Designing a minibinder for a DUF3343 domain-containing protein

The surface our binder covers, on a DUF3343 domain-containing protein from Eubacteriales, takes in one face of a helix, neighbouring strands and their loops. The binder has 90 residues and three helices. Structures and effects on binding alike are computed predictions, not measurements.

Target: MRTCIYYTMAFKSTHYAVAAEKYLSGIINVSVMPTLRSISASCGISLRIEEEDLEKLKDALKMRPDIAENSSLYKADGENVSPIEYN

Starting binder: SIEELKEIYEEFEEEADEIQELAEEKEEKGEELSEADRYFYILVTALKEYLNGKATYKDLEIVLDYLDERKVEEYKEIREEIRELIKELQ

A model of the two together, with the target as the first chain:
Amino acid sequence: MRTCIYYTMAFKSTHYAVAAEKYLSGIINVSVMPTLRSISASCGISLRIEEEDLEKLKDALKMRPDIAENSSLYKADGENVSPIEYN
Amino acid sequence: SIEELKEIYEEFEEEADEIQELAEEKEEKGEELSEADRYFYILVTALKEYLNGKATYKDLEIVLDYLDERKVEEYKEIREEIRELIKELQ
Repeated sequence: MRTCIYYTMAFKSTHYAVAAEKYLSGIINVSVMPTLRSISASCGISLRIEEEDLEKLKDALKMRPDIAENSSLYKADGENVSPIEYN
Repeated sequence: SIEELKEIYEEFEEEADEIQELAEEKEEKGEELSEADRYFYILVTALKEYLNGKATYKDLEIVLDYLDERKVEEYKEIREEIRELIKELQ
């Protein structure tokens, strides 16, 4: 079975992850996931974002630079995880 | 005391590790953790980060408030105990 392609946001700290979830959940479909072990992040809580919502995510984060500056976005394609810039 | 907070974390550590492994398998298949598993994981991870010095008192308090705002009944008494314990450390 093919793995799904999705995006995951990692954060500098837990409170940024919670703040991001609260902000984004009214705009796009997000869910909490553990930070992928291949991501070198200081916080173990990340958000899953569906592939079709990437542009909405980028637009929403323009209104919250505090979240954007304290987070990192990655594209996950099976075991392949690569960073995505959203500035 | 900090020792009491560590005892709470140690009680839940193994289950949180199991949830992390389950989540990685589910995410690759396009599946999500249950709501209960997500809230539990959030609580335990926030406590872990605080105890490890990676998160501040305010970081942990924000997570506790988030769970209260969501009306998460699971572990409500534990969350209140954590609030009191971290307040005493300040």

Every swap is in the binder, and each variant is built on and compared with the reference, the best design so far.

Is the A23→K + Y41→H + A46→R variant a stronger predicted binder? Result: No, far weaker, with no reliable placement on the target. In the reference, binder A23 in helix 1 and Y41 in helix 2 rest against target P34, while A46 has no steady partner. Polar groups may suit that nonpolar proline poorly.

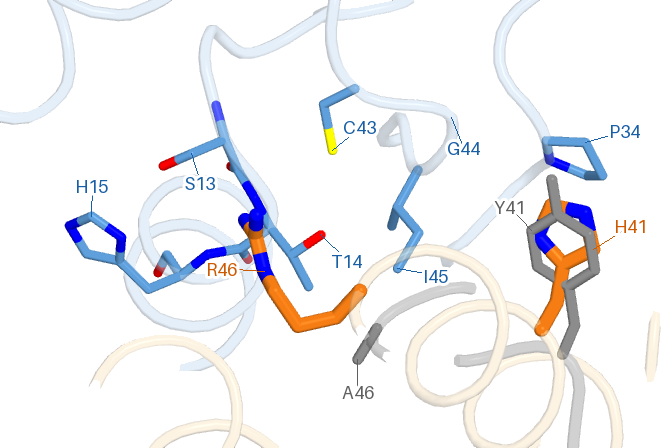
Y41→H + A46→R near target T14, P34 and I45, with old side chains gray, new ones orange and target residues blue. Only one of the repeated predictions is pictured each time, with dashes for its possible hydrogen bonds; a bond that most other predictions lack is treated as absent in the text.

Does the E24→R + R70→N variant retain, exceed or fall short of the reference's predicted binding? Result: It retains it, and the reference stays. Binder positions 24 and 70 lose salt bridges to target R37 and E21. The new arginine faces a like charge but touches target P34 and hydrogen-bonds to the T35 backbone, which, with new helix 2 contacts, may compensate.

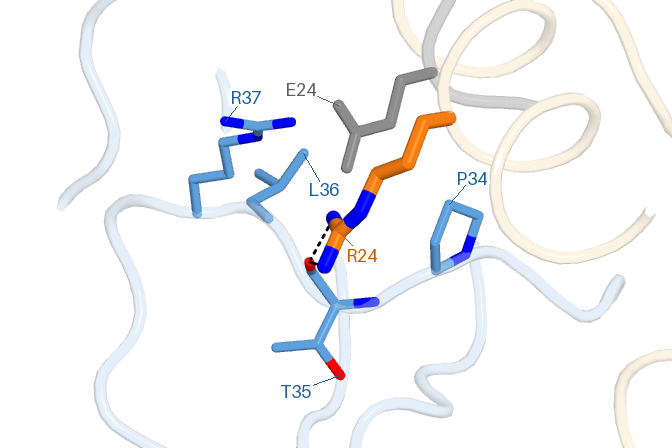
E24→R beside target P34, T35 and R37.

Does Y41→M + E49→I + I62→M reduce predicted binding? Result: Yes, sharply, leaving no dependable arrangement. Binder Y41 originally lies on target P34, E49 grazes the region around target T14, and I62 in helix 3 meets target H15 and V18. Flexible methionines may fit less snugly, but no swap can be singled out.

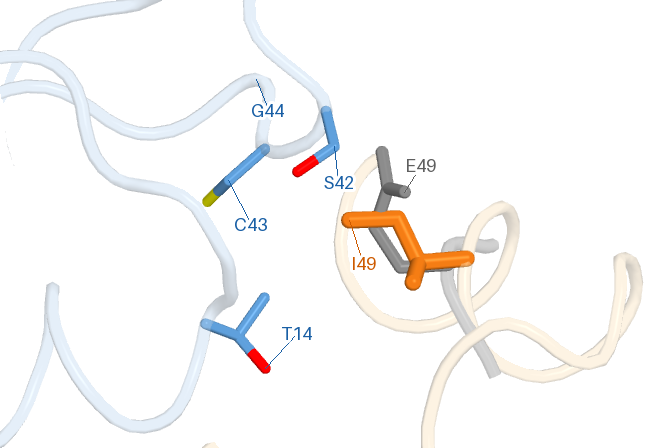
E49→I near target T14, S42 and C43.

Is the I42→V + E49→D + D59→G variant a stronger predicted binder? Result: No, it is about level, so the reference stands. Binder V42 keeps isoleucine's nonpolar contacts with target V32 and I45, and D49 still only brushes the target. Glycine removes position 59's hydrogen bond to target H15, which appears dispensable here.

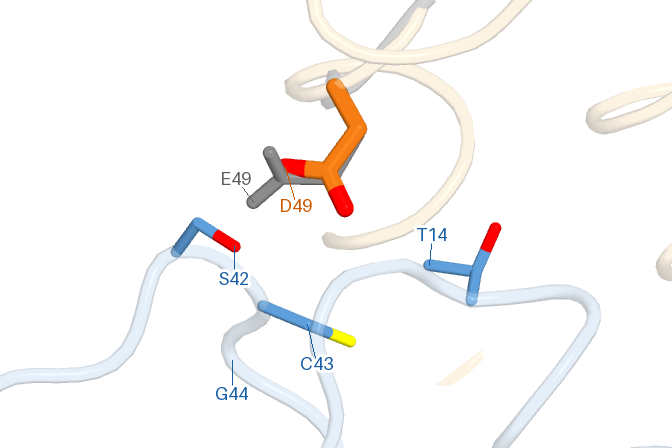
E49→D near target T14 and C43.

Does the Y41→D + I42→W variant retain, exceed or fall short of the reference's predicted binding? Result: It falls far short, and no trustworthy complex emerges. These helix 2 positions normally cover target P34, V32 and I45. Aspartate brings charge to a nonpolar patch, and tryptophan may overfill a space that accepts valine or isoleucine.

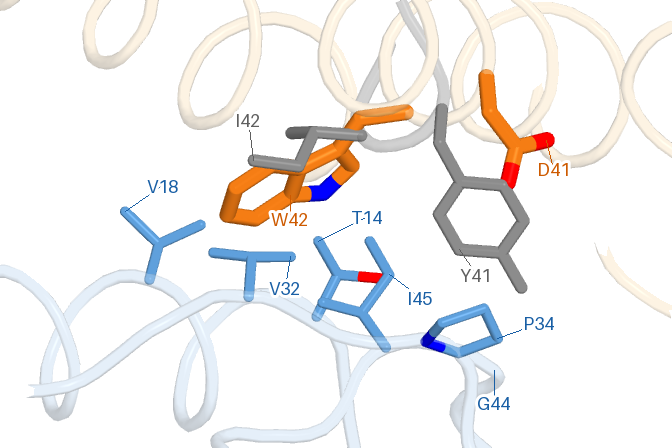
Y41→D + I42→W near target V32, P34 and I45.

Does Q20→N + E27→S reduce predicted binding? Result: No, it increases it, and this becomes the reference. In helix 1, N20 draws back from target P34. S27 gives up glutamate's salt bridge to target R48 but hydrogen-bonds to target Y6 and touches L36, while the binder's E31 backbone now bonds to R48. Shorter side chains may let this edge settle better.

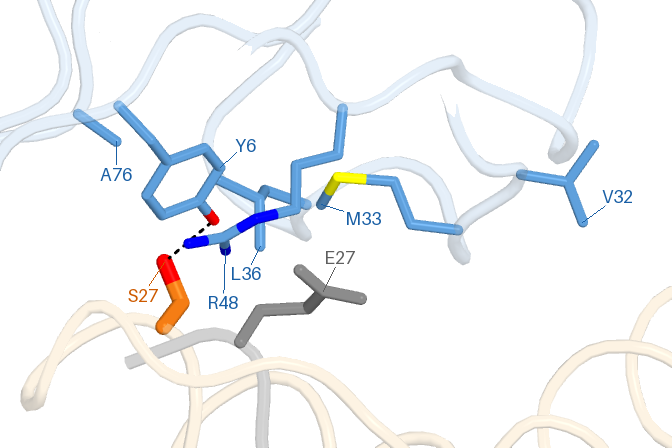
E27→S among target Y6, L36 and R48.

Is the A23→F + G30→P variant a stronger predicted binder? Result: No, weaker. Binder F23 still meets target P34, but loop residue P30 leans on target M33 instead of making glycine's backbone hydrogen bond to target R48. The binder shifts, and its S27 and E31 hydrogen bonds disappear too. Proline, rigid and lacking an amide hydrogen, plausibly disturbs this loop.

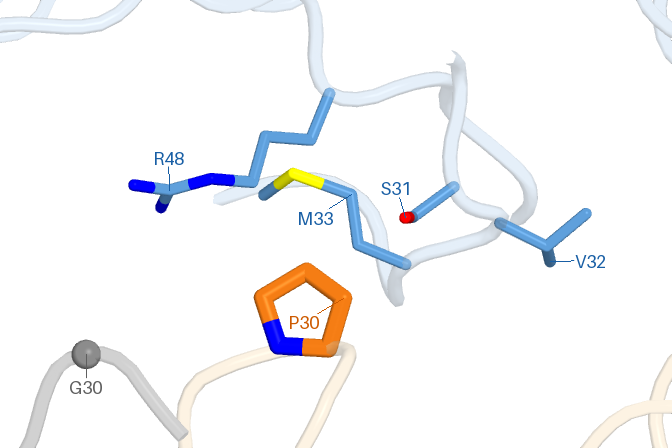
G30→P near target M33 and R48.

Does the E24→R + I62→Q variant retain, exceed or fall short of the reference's predicted binding? Result: It falls short. Binder R24 loses glutamate's hydrogen bond to the target R37 backbone and sets two positive charges together. Polar Q62 keeps target H15 but leaves V18. Since E24→R was tolerated earlier, glutamine is a suspect, though the reference has changed too.

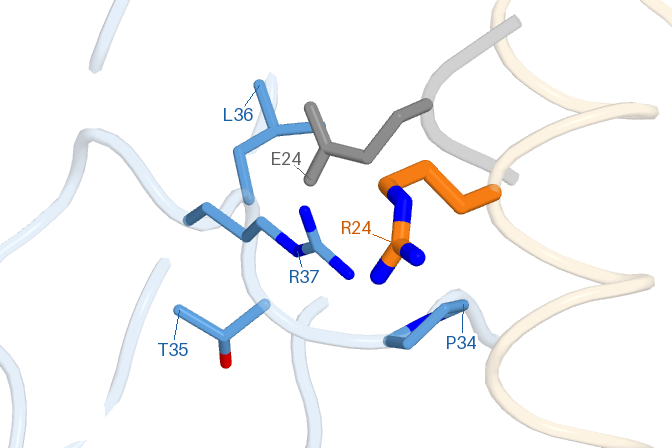
E24→R beside target L36 and R37.

Does E21→D + A23→F + T45→N reduce predicted binding? Result: No, it increases it, and all three swaps carry forward. Binder D21 preserves a salt bridge to target R37, and F23 extends from target P34 onto M33. In helix 2, N45 adds a hydrogen bond to the target G44 backbone and contact with I45. Broader nonpolar cover and a well-placed amide may outweigh the hydrogen bonds lost at binder positions 24 and 27. Phenylalanine's gain here, with others, points suspicion for the earlier loss toward G30→P.

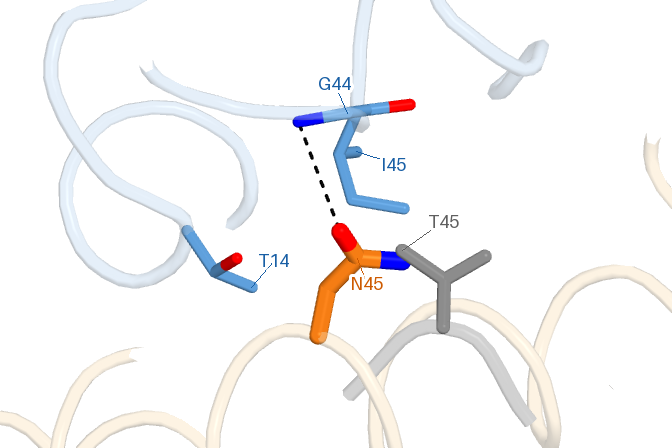
T45→N beside target T14, G44 and I45.

Is the F23→Y + E32→T + V63→L variant a stronger predicted binder? Result: No, weaker. Binder Y23 keeps target M33 and P34, but loop residue T32 loses the hydrogen bond to target S31. In helix 3, L63 makes only glancing contact where valine sat against target T14 and H15. The binder shifts, perhaps because leucine fits that spot poorly.

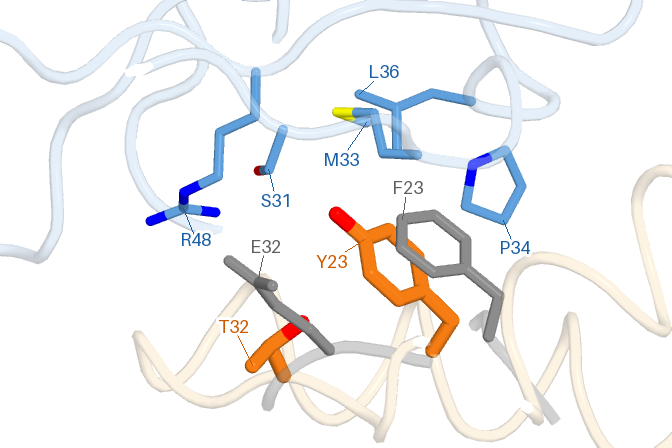
F23→Y + E32→T near target S31, M33 and P34.

Does the E24→S + R38→D + Y66→H variant retain, exceed or fall short of the reference's predicted binding? Result: It falls well short. Binder S24 abandons the salt bridge to target R37, while D38 in helix 2 still touches target V32. In helix 3, H66 keeps target V18 but loses tyrosine's packing and hydrogen bond with target E21, probably for lack of reach.

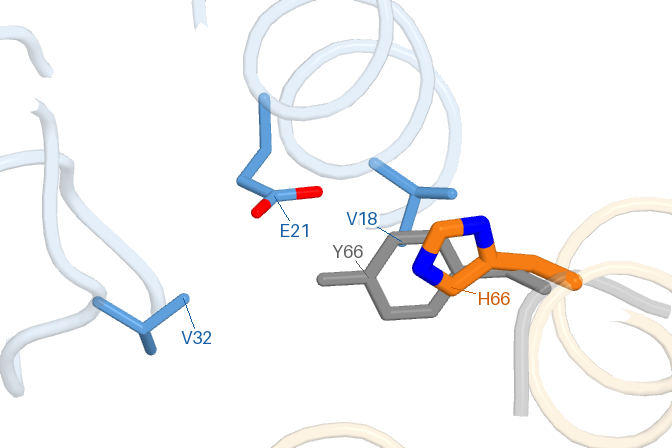
Y66→H beside target V18 and E21.

Does N20→Y + V63→H reduce predicted binding? Result: Yes, greatly. Binder Y20 turns a faint contact into packing and a backbone hydrogen bond with target R37, while H63 leaves target T14 and H15 for I45. The binder moves, and D17 replaces its D21 and E24 as R37's salt-bridge partner. Either larger ring could be displacing it.

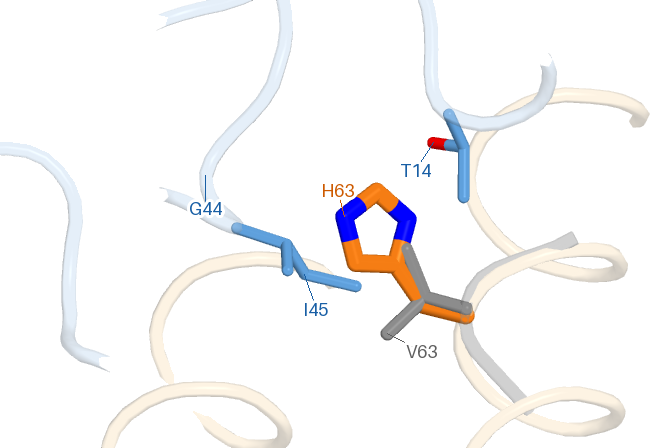
V63→H near target T14, G44 and I45.

Is the S27→A + R38→K + E49→I variant a stronger predicted binder? Result: No, weaker. Binder position 27 has little contact before or after, and K38 keeps target V32, adding a backbone hydrogen bond. By now binder E49 touches target S13 and hydrogen-bonds to both the side chain and backbone of T14. Isoleucine's side chain cannot make such bonds, a likely cost.

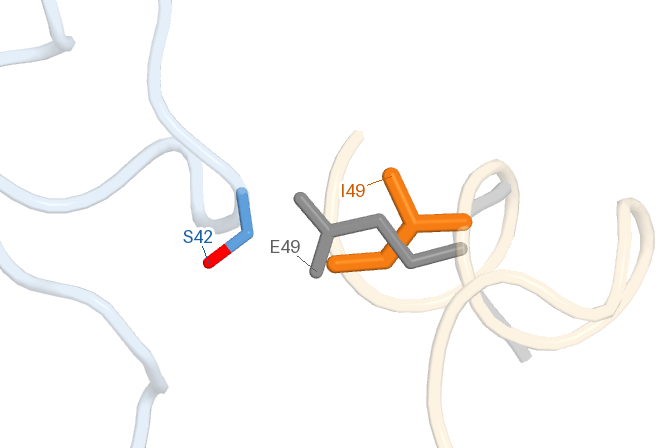
E49→I near target S42.

Does the Y66→K + E69→D variant retain, exceed or fall short of the reference's predicted binding? Result: It falls short by a wide margin. Binder K66 forms a salt bridge with target E21 but leaves V18, and the shorter D69 loses its bridge to target K22. Binder V63 also comes off target T14 and H15. Charge pairing seems a poor substitute for the ring's packing.

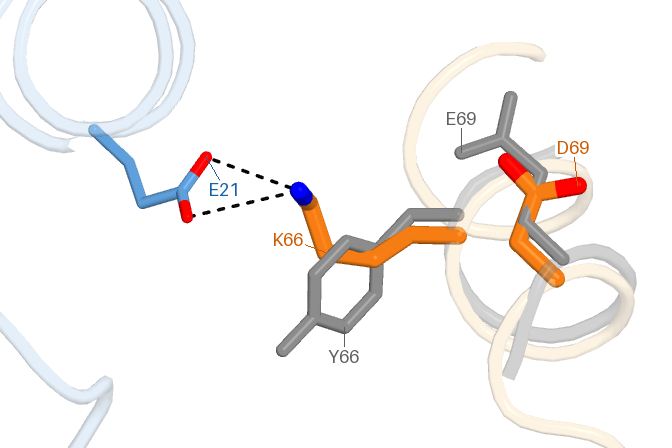
Y66→K + E69→D near target E21.

Does E24→L + A46→S reduce predicted binding? Result: Yes, it reduces it. Binder L24 touches target P34 and R37 but cannot form glutamate's salt bridge, while S46 stays against target T14. Binder L33 and Y41 lose P34, and N45 loses its bond to target G44, so the cost may be spread across the interface.

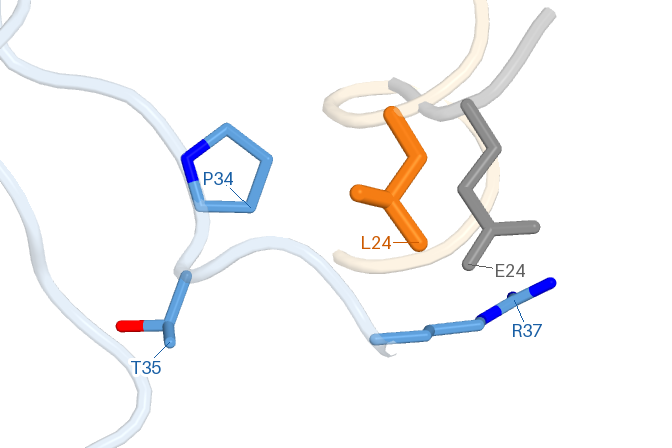
E24→L beside target P34 and R37.

Is the F23→M + E32→A + E49→S variant a stronger predicted binder? Result: No, much weaker. Binder M23 keeps target P34 but trades M33 for L36, A32 loses the hydrogen bond to target S31, and S49 seems too short to reach target S13 and T14. The binder shifts, and helix 2 loses contacts with target I45.

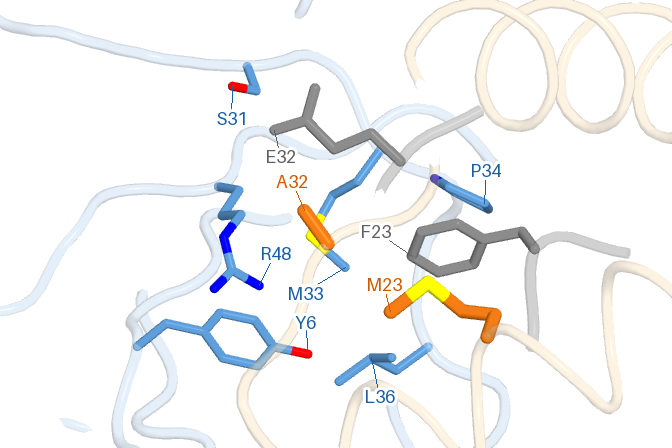
F23→M + E32→A near target S31, M33, P34 and L36.

Does the D17→E + E49→D variant retain, exceed or fall short of the reference's predicted binding? Result: It exceeds it and becomes the reference. Binder E17 now just reaches target R37. D49 keeps target S13 and both hydrogen bonds to T14 with a shorter, less flexible side chain, which may be cheaper to hold in place. The contacts do not clearly explain the gain, and E49→D was earlier part of a neutral variant.

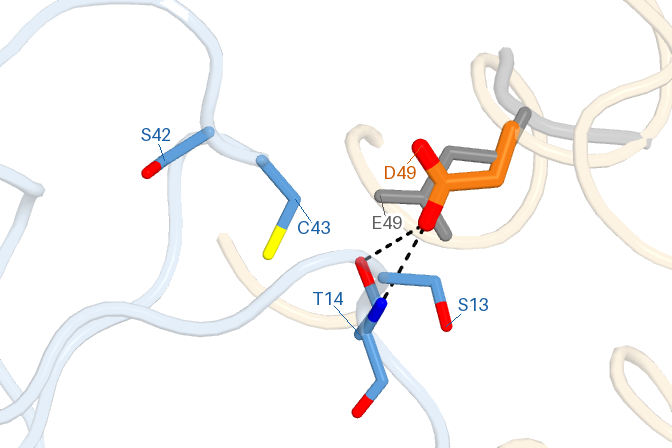
E49→D beside target S13 and T14.

Does E24→D + Y66→R reduce predicted binding? Result: Yes, severely. Binder D24 keeps the salt bridge to target R37. R66 pairs with target E21, touches K22 and hydrogen-bonds to S25, yet gives up V18. With position 24's contact preserved, losing the aromatic ring is the likelier cause.

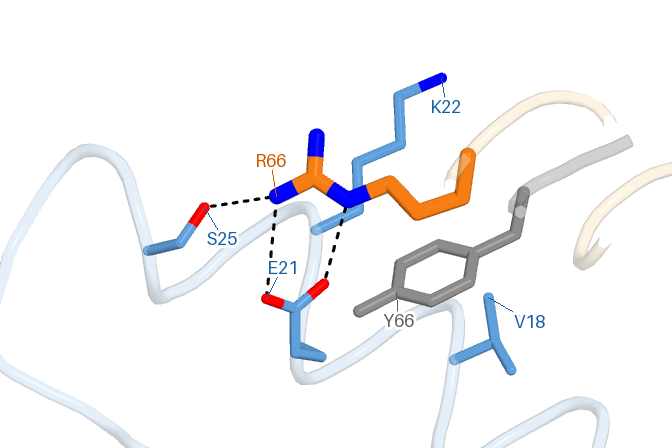
Y66→R among target V18, E21, K22 and S25.

Is the D21→E + Y66→L variant a stronger predicted binder? Result: No, far weaker. Binder position 21 loses its salt bridge to target R37. L66 only skims target V18 and K22 and lacks tyrosine's hydrogen bond to target E21. Nonpolar character alone appears insufficient here, though both swaps may contribute.

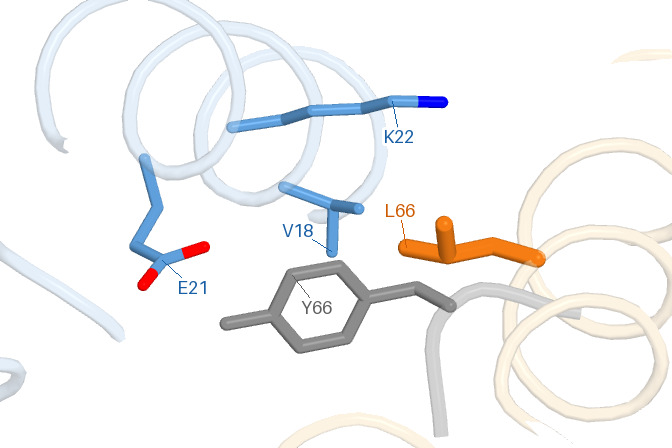
Y66→L near target V18, E21 and K22.

The best design carries D17→E + Q20→N + E21→D + A23→F + E27→S + T45→N + E49→D. It is predicted to bind far better than the start, with a confidently modelled interface.

Final binder: SIEELKEIYEEFEEEAEEINDLFEEKSEKGEELSEADRYFYILVNALKDYLNGKATYKDLEIVLDYLDERKVEEYKEIREEIRELIKELQ

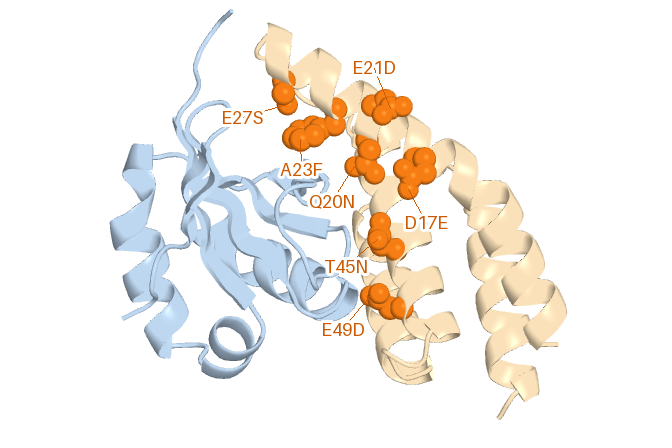
The final complex, with the target pale blue, the binder pale orange and side chains changed from the start as orange spheres.

What does this target want? Since swaps always come in groups, each preference is an inference. The predictions favor nonpolar cover over target V32, M33, P34 and I45, supplied by binder F23, L33, Y41 and a medium-sized branched residue at 42. Beside it they favor short polar groups: binder N45 for the target G44 backbone and D49 for target T14.

Along the target's helix, they favor binder I62 and V63 against H15 and V18, and especially tyrosine at 66, which both covers target V18 and hydrogen-bonds to target E21. Around the edges, binder acids at 21 and 24 pair with target R37, and binder E69 and R70 with target K22 and E21, though some of these bridges can be traded away.

The predictions argue against replacing either binder tyrosine, Y41 or Y66, against bulkier residues at 42, 46 or 63, against proline at 30, and against removing the acid at 49.